The target is a bacterial T9SS type A sorting domain-containing protein.

Target sequence: NDKESRLSVYPSFVDHEVNIKGIPQTDSPTKIYIFNSSGEVLYIKEVYDNKQITVDCSGFNAGVYFVKVVSGNISMSERFIKK

Starting nanobody, numbered sequentially rather than by an antibody scheme: EVQLVESGGGLVQPGGSLRLSCAASGFTFEDSDFIHWVRRAPGKGEELVARLLIEIGVTYYADSVKGRFTISADISKNTAYLQMNSLRVEDTAVYYCARNSYSGYELYSGLDDLHWGQGTLVTVSS

Folding the sequences together gives this model.
Amino acid sequence: NDKESRLSVYPSFVDHEVNIKGIPQTDSPTKIYIFNSSGEVLYIKEVYDNKQITVDCSGFNAGVYFVKVVSGNISMSERFIKK
Amino acid sequence: EVQLVESGGGLVQPGGSLRLSCAASGFTFEDSDFIHWVRRAPGKGEELVARLLIEIGVTYYADSVKGRFTISADISKNTAYLQMNSLRVEDTAVYYCARNSYSGYELYSGLDDLHWGQGTLVTVSS
């Protein structure tokens, strides 16, 4: 996979922290959302740079999570599994 | 004055449908808003029925209503909706619309700072 054109979320199996990389840089602020398979939103952050984000997931229940990044007209998604 | 006004409740037979509306006034629904539908049945506490994060369209539904209810919003009409299909007697409750908003850097808790409407009664009975 070409990481330059896609969001990178690692590791795929998360104990404590998930890392989010490949955030697009546009003229608009970027919003990062993490939600579970039931649609419960656990994390929202607004960023103004394209730098890597690390999210503390220690409080998340085990399960599948989705990361969605919205910047201007760009929308990117990835997922991870919280152990 | 900031208000949420629910409407569309009433008496309906089991298996029927209702569409609840939640009209906002004194403010405009925005992309960063969460819209909630919460119900309170007689003698019971509050149950979160559905929630929508407007900007990305992510929805939550309680297991008791999943597949039967649909939350939506029409920002151009400043109104949120709950379409309720295949209604059951246990859906009888006062239904409340609630809203909160997010800005900046935060770990989202979900239920803080809700602004509530007055409620609309739904009665499902033969």

All structures and effects on binding below are a model's predictions, plausible at best, and none has been measured.

## Trial 1: Y105R

Y105R, in the binder's CDR3, is predicted to be neutral. Tyr105 only grazes target Lys45, and the arginine makes equally marginal contact with target Glu46 and Tyr48, forming no salt bridge despite its charge. The starting design remains the parent, the running best on which each trial is made.

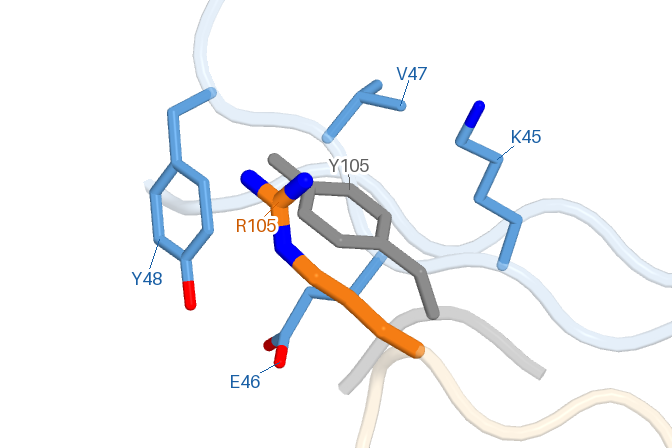
Y105R, with the old side chain in gray, the new one in orange, and target Lys45, Glu46, Val47 and Tyr48 in blue. Dashes in these pictures mark polar contacts in a single prediction; some don't hold up in repeat predictions, and the text doesn't count them.

## Trial 2: L107I

With L107I, also in CDR3, predicted affinity is about unchanged. Leu107 brushes target Leu42 and Tyr43, and isoleucine rests more fully against both. Exchanging one aliphatic isomer for another apparently adds too little to matter, and leucine stays.

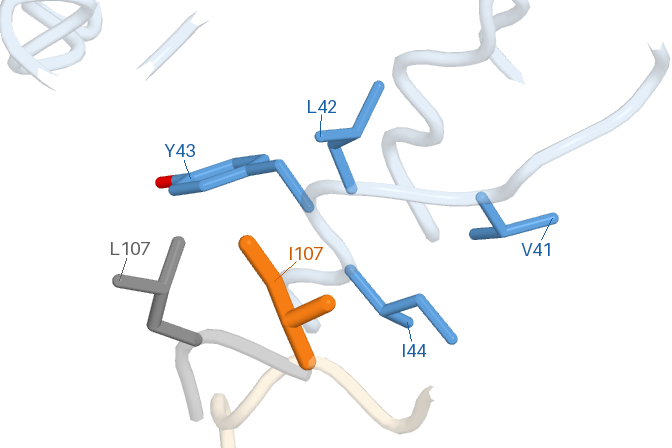
L107I beside target Val41, Leu42, Tyr43 and Ile44.

## Trial 3: F34Y

The CDR1 substitution F34Y is predicted to be deleterious. Phe34 lies against target Val41 and Ile44, whereas the tyrosine variant cannot be placed reliably on the target. A likely reason is that these nonpolar side chains offer the added hydroxyl no hydrogen-bond partner. The parent is kept.

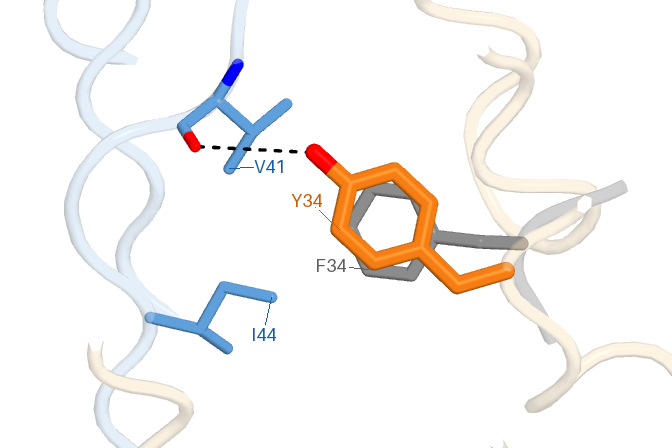
F34Y with target Val41 and Ile44.

## Trial 4: E55N

Predicted binding is weaker with E55N in CDR2. Glu55 lies against target Lys31, forms a salt bridge with it and hydrogen-bonds to target Tyr33. The variant has no dependable binding mode and is dropped. Asparagine is uncharged, so it cannot keep the salt bridge, and it may be too short to reach the tyrosine.

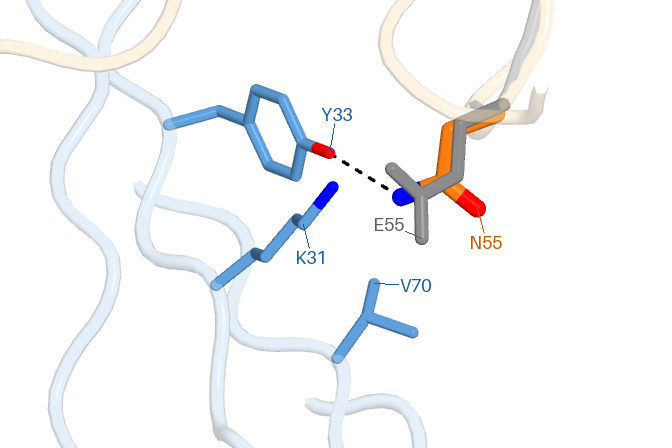
E55N with target Lys31, Tyr33 and Val70.

## Trial 5: F34S

F34S puts a small polar residue in CDR1, and predicted affinity falls. Without the phenyl ring against target Val41 and Ile44, the binder's placement becomes uncertain. Serine probably leaves this patch poorly covered, and together with F34Y it suggests a preference for a fully nonpolar side chain. Phe34 is retained.

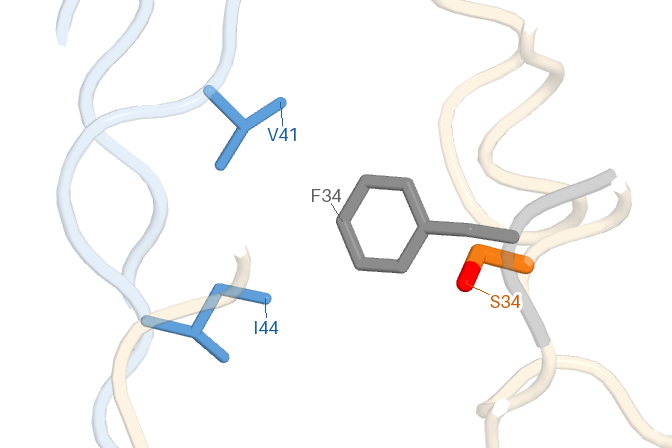
F34S with target Val41 and Ile44.

## Trial 6: I56Y

I56Y, in CDR2, weakens predicted binding. Ile56 fits against target Tyr33, Phe35 and Lys68, but no convincing complex emerges with tyrosine. Although the neighbours include aromatics, a long, rigid ring may not fit where the compact isoleucine does. The substitution is discarded.

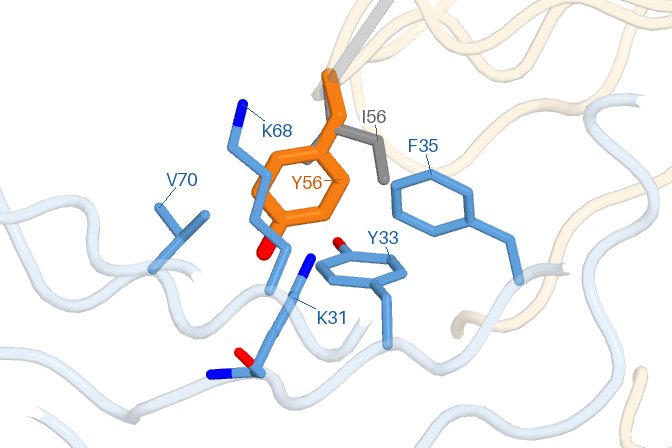
I56Y, with the variant superimposed on the parent's pose, among target Lys31, Tyr33, Phe35, Lys68 and Val70.

## Trial 7: L53F

The CDR2 substitution L53F is predicted to be beneficial. Leu53 contacts only Tyr33 on the target, while phenylalanine keeps that contact and extends to Val41 and Ile44. The broader ring plausibly covers more of this hydrophobic surface.

Other contacts shift as well. Binder Glu55 now also lies against target Tyr33, and binder Val58 and Leu107 both reach target Val41. Meanwhile binder Phe34 loses target Ile44, and binder Ile56 loses target Lys68. This variant becomes the parent.

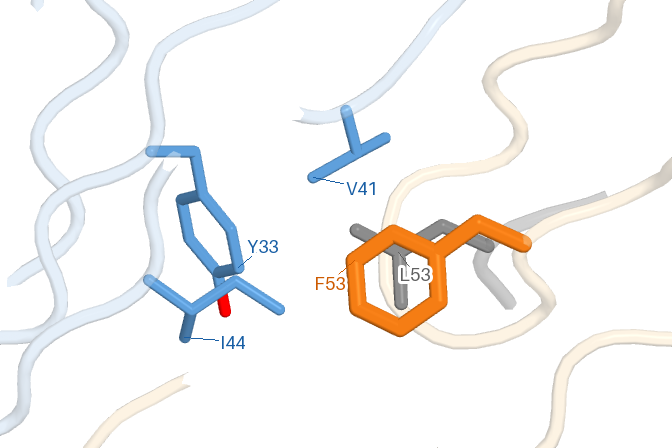
L53F with target Tyr33, Val41 and Ile44.

## Trial 8: S32L

With S32L in CDR1, predicted affinity falls sharply. Ser32 has no consistent contact with the target, yet the leucine variant lacks a reliable docking position. The contacts do not explain this result, though a bulkier residue could disturb the loop. Ser32 stays.

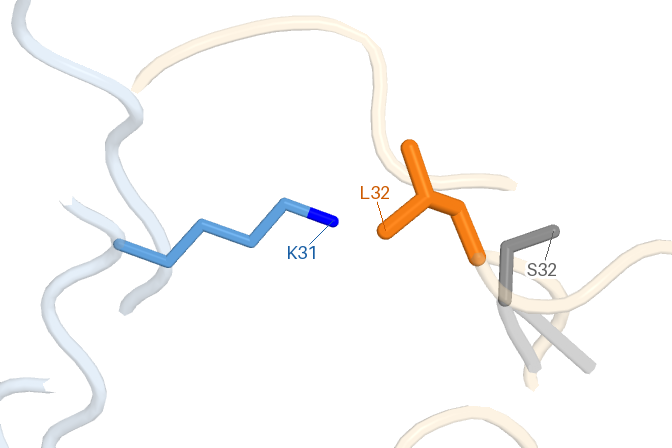
S32L with target Lys31.

## Trial 9: F34Y

F34Y, now made alongside Phe53, is predicted to be strongly deleterious. In this parent Phe34 contacts only target Val41, and tyrosine again leaves the complex ill-defined. The repacked site seems no more welcoming to a hydroxyl, so the parent is unchanged.

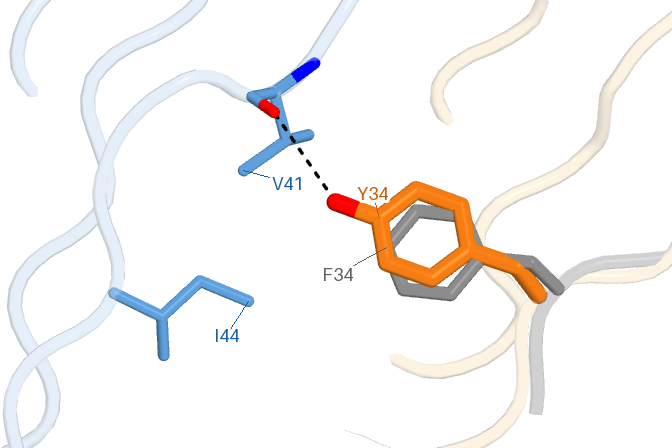
F34Y in the Phe53 parent, with target Val41 and Ile44.

## Trial 10: Y105R

Repeating Y105R on the Phe53 parent leaves predicted binding about the same. Here Tyr105 lies against target Glu46 and Tyr48, and its backbone hydrogen-bonds to that of Glu46. Arginine preserves all of this, presumably because its long side chain can stand in for the ring, but it adds nothing and is not adopted.

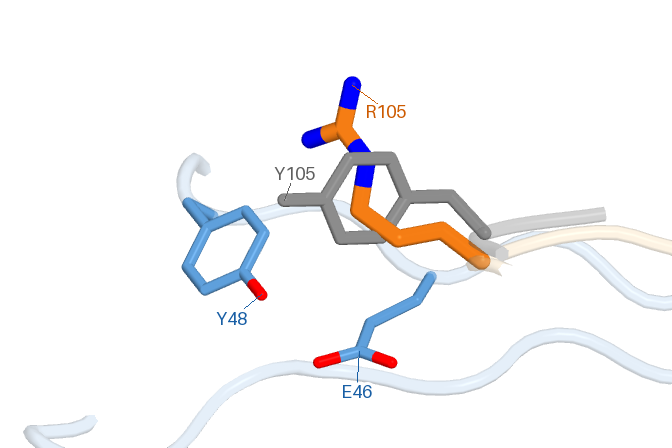
Y105R in the Phe53 parent, with target Glu46 and Tyr48.

## Trial 11: Y105T

Y105T is predicted to be neutral. The shorter threonine gives up target Tyr48 but keeps both the packing and the backbone hydrogen bond with target Glu46. This suggests that the main chain matters more than the side chain at this binder position. The parent keeps Tyr105.

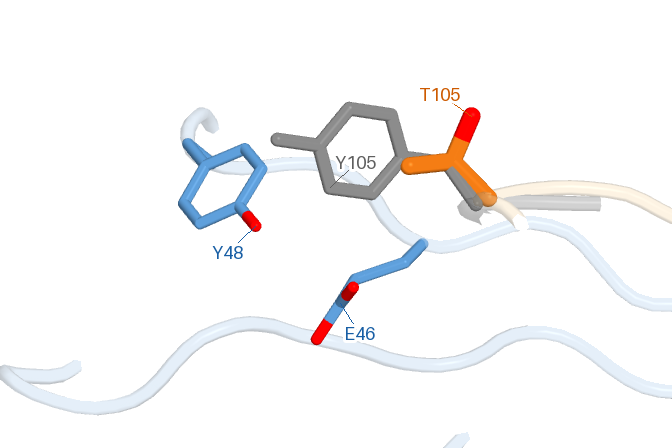
Y105T with target Glu46 and Tyr48.

## Trial 12: Y102F

Y102F removes a hydroxyl from CDR3, and predicted binding is much weaker. Tyr102 hydrogen-bonds to target Lys31 and rests on target Ile44. Phenylalanine retains the ring, yet the variant has no well-defined position on the target, which points to the hydrogen bond as an important anchor. The substitution is dropped.

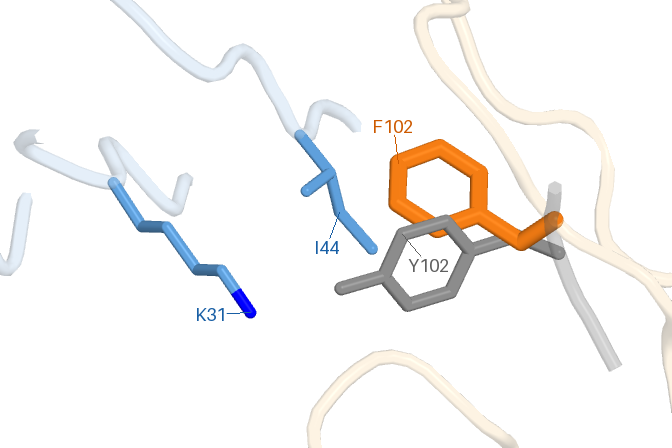
Y102F with target Lys31 and Ile44.

## Trial 13: I56F

I56F in CDR2 brings a large fall in predicted affinity. Ile56 sits against target Tyr33 and Phe35, and the phenylalanine variant cannot be docked with confidence. Since tyrosine also fares poorly here, the ring's size or shape is a likelier cause than a hydroxyl. Ile56 remains.

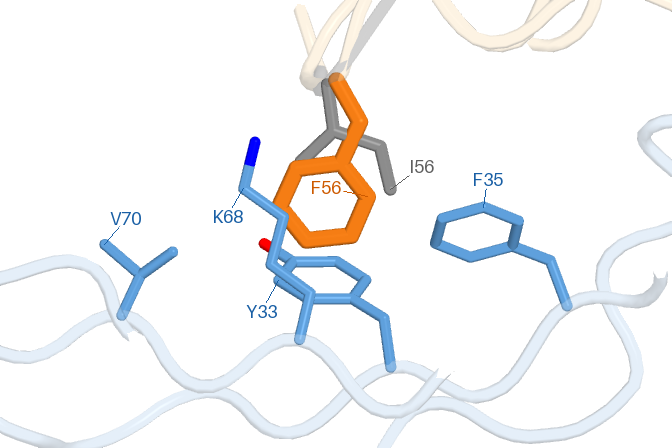
I56F, with the variant superimposed on the parent's pose, among target Tyr33, Phe35, Lys68 and Val70.

## Trial 14: L107G

The CDR3 substitution L107G is predicted to be deleterious. In this parent Leu107 lies along target Val41, Leu42, Tyr43 and Ile44, and shares a main-chain hydrogen bond with Ile44. With glycine, no trustworthy complex is found. Removing the side chain takes away packing and may make the loop too flexible to pair with the target strand. The parent is kept.

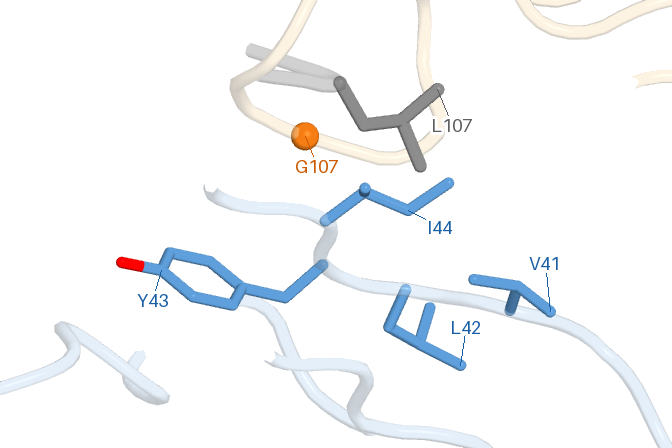
L107G beside target Val41, Leu42, Tyr43 and Ile44.

## Trial 15: L107W

With L107W, predicted affinity rises sharply. Tryptophan keeps the packing and the main-chain hydrogen bond with target Ile44, but lacks leucine's contacts with target Val41, Leu42 and Tyr43. The gains appear in its neighbours: binder Glu106 now lies against target Tyr43 and hydrogen-bonds to it, and binder Tyr108 reaches target Val55. The large indole may therefore act indirectly, seating CDR3 better along the target strand. This variant becomes the parent.

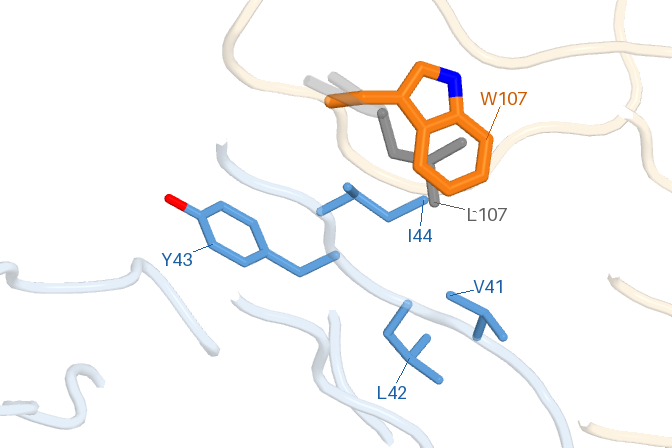
L107W beside target Val41, Leu42, Tyr43 and Ile44.

## Trial 16: W107I

W107I makes predicted binding far weaker. Where Trp107 holds target Ile44 through packing and a backbone hydrogen bond, isoleucine makes no persistent contact. Binder Tyr105 also loses its backbone bond to target Glu46, and binder Glu106 loses its hydrogen bond to target Tyr43 and its packing against target Lys45.

Isoleucine roughly matches leucine in the starting design, but neither seems to support the loop as tryptophan does. Trp107 is retained.

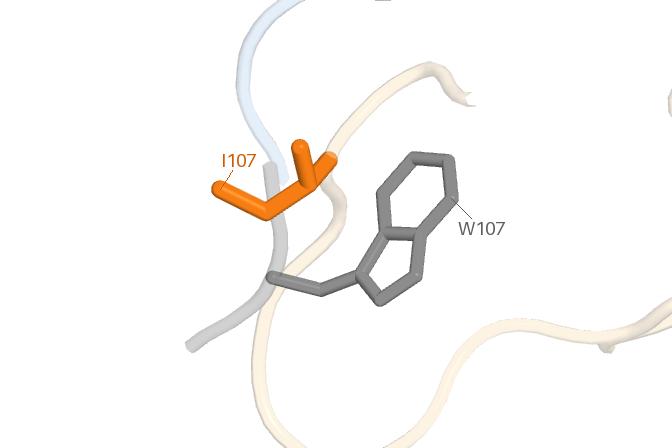
W107I, with the parent superimposed on the variant's pose and no target residue near enough to be drawn.

## The resulting design

The best design overall carries L53F+L107W: EVQLVESGGGLVQPGGSLRLSCAASGFTFEDSDFIHWVRRAPGKGEELVARLFIEIGVTYYADSVKGRFTISADISKNTAYLQMNSLRVEDTAVYYCARNSYSGYEWYSGLDDLHWGQGTLVTVSS

Its predicted binding is much stronger than that of the starting nanobody, and its interface is modelled with moderate confidence.

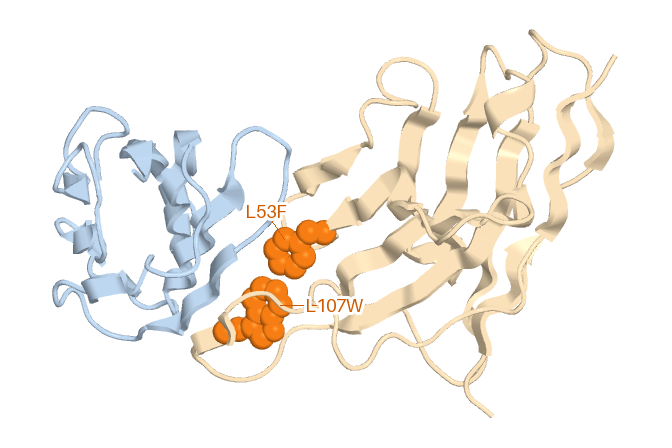
The whole final complex, with the target in pale blue, the binder in pale orange and the side chains of L53F+L107W as orange spheres.

## What this target wants from a binder

The predictions favor nonpolar cover for target Tyr33, Phe35, Val41 and Ile44, supplied by binder Phe34, Phe53, Ile56 and Val58. Shape matters at each site: phenylalanine suits binder positions 34 and 53, while position 56 prefers compact isoleucine to an aromatic ring. Beside this patch, target Lys31 appears to need polar partners, namely the carboxylate of binder Glu55 and the hydroxyl of binder Tyr102.

They also favor a CDR3 that pairs with the target strand, with the backbones of binder Tyr105, Trp107 and Ser109 bonding to target Glu46, Ile44 and Leu42, respectively. Bulky tryptophan is the best residue tried at 107. With it, binder Glu106 engages target Tyr43 and Lys45, and binder Tyr108 lies against target Tyr43, Val55, Asp56 and Phe60. Binder position 105 is permissive, accepting tyrosine, arginine or threonine.

In the binder, the predictions argue against tyrosine or serine at 34, aromatics at 56, leucine at 32, glycine or isoleucine in place of tryptophan at 107, and removing either the charge at 55 or the hydroxyl at 102.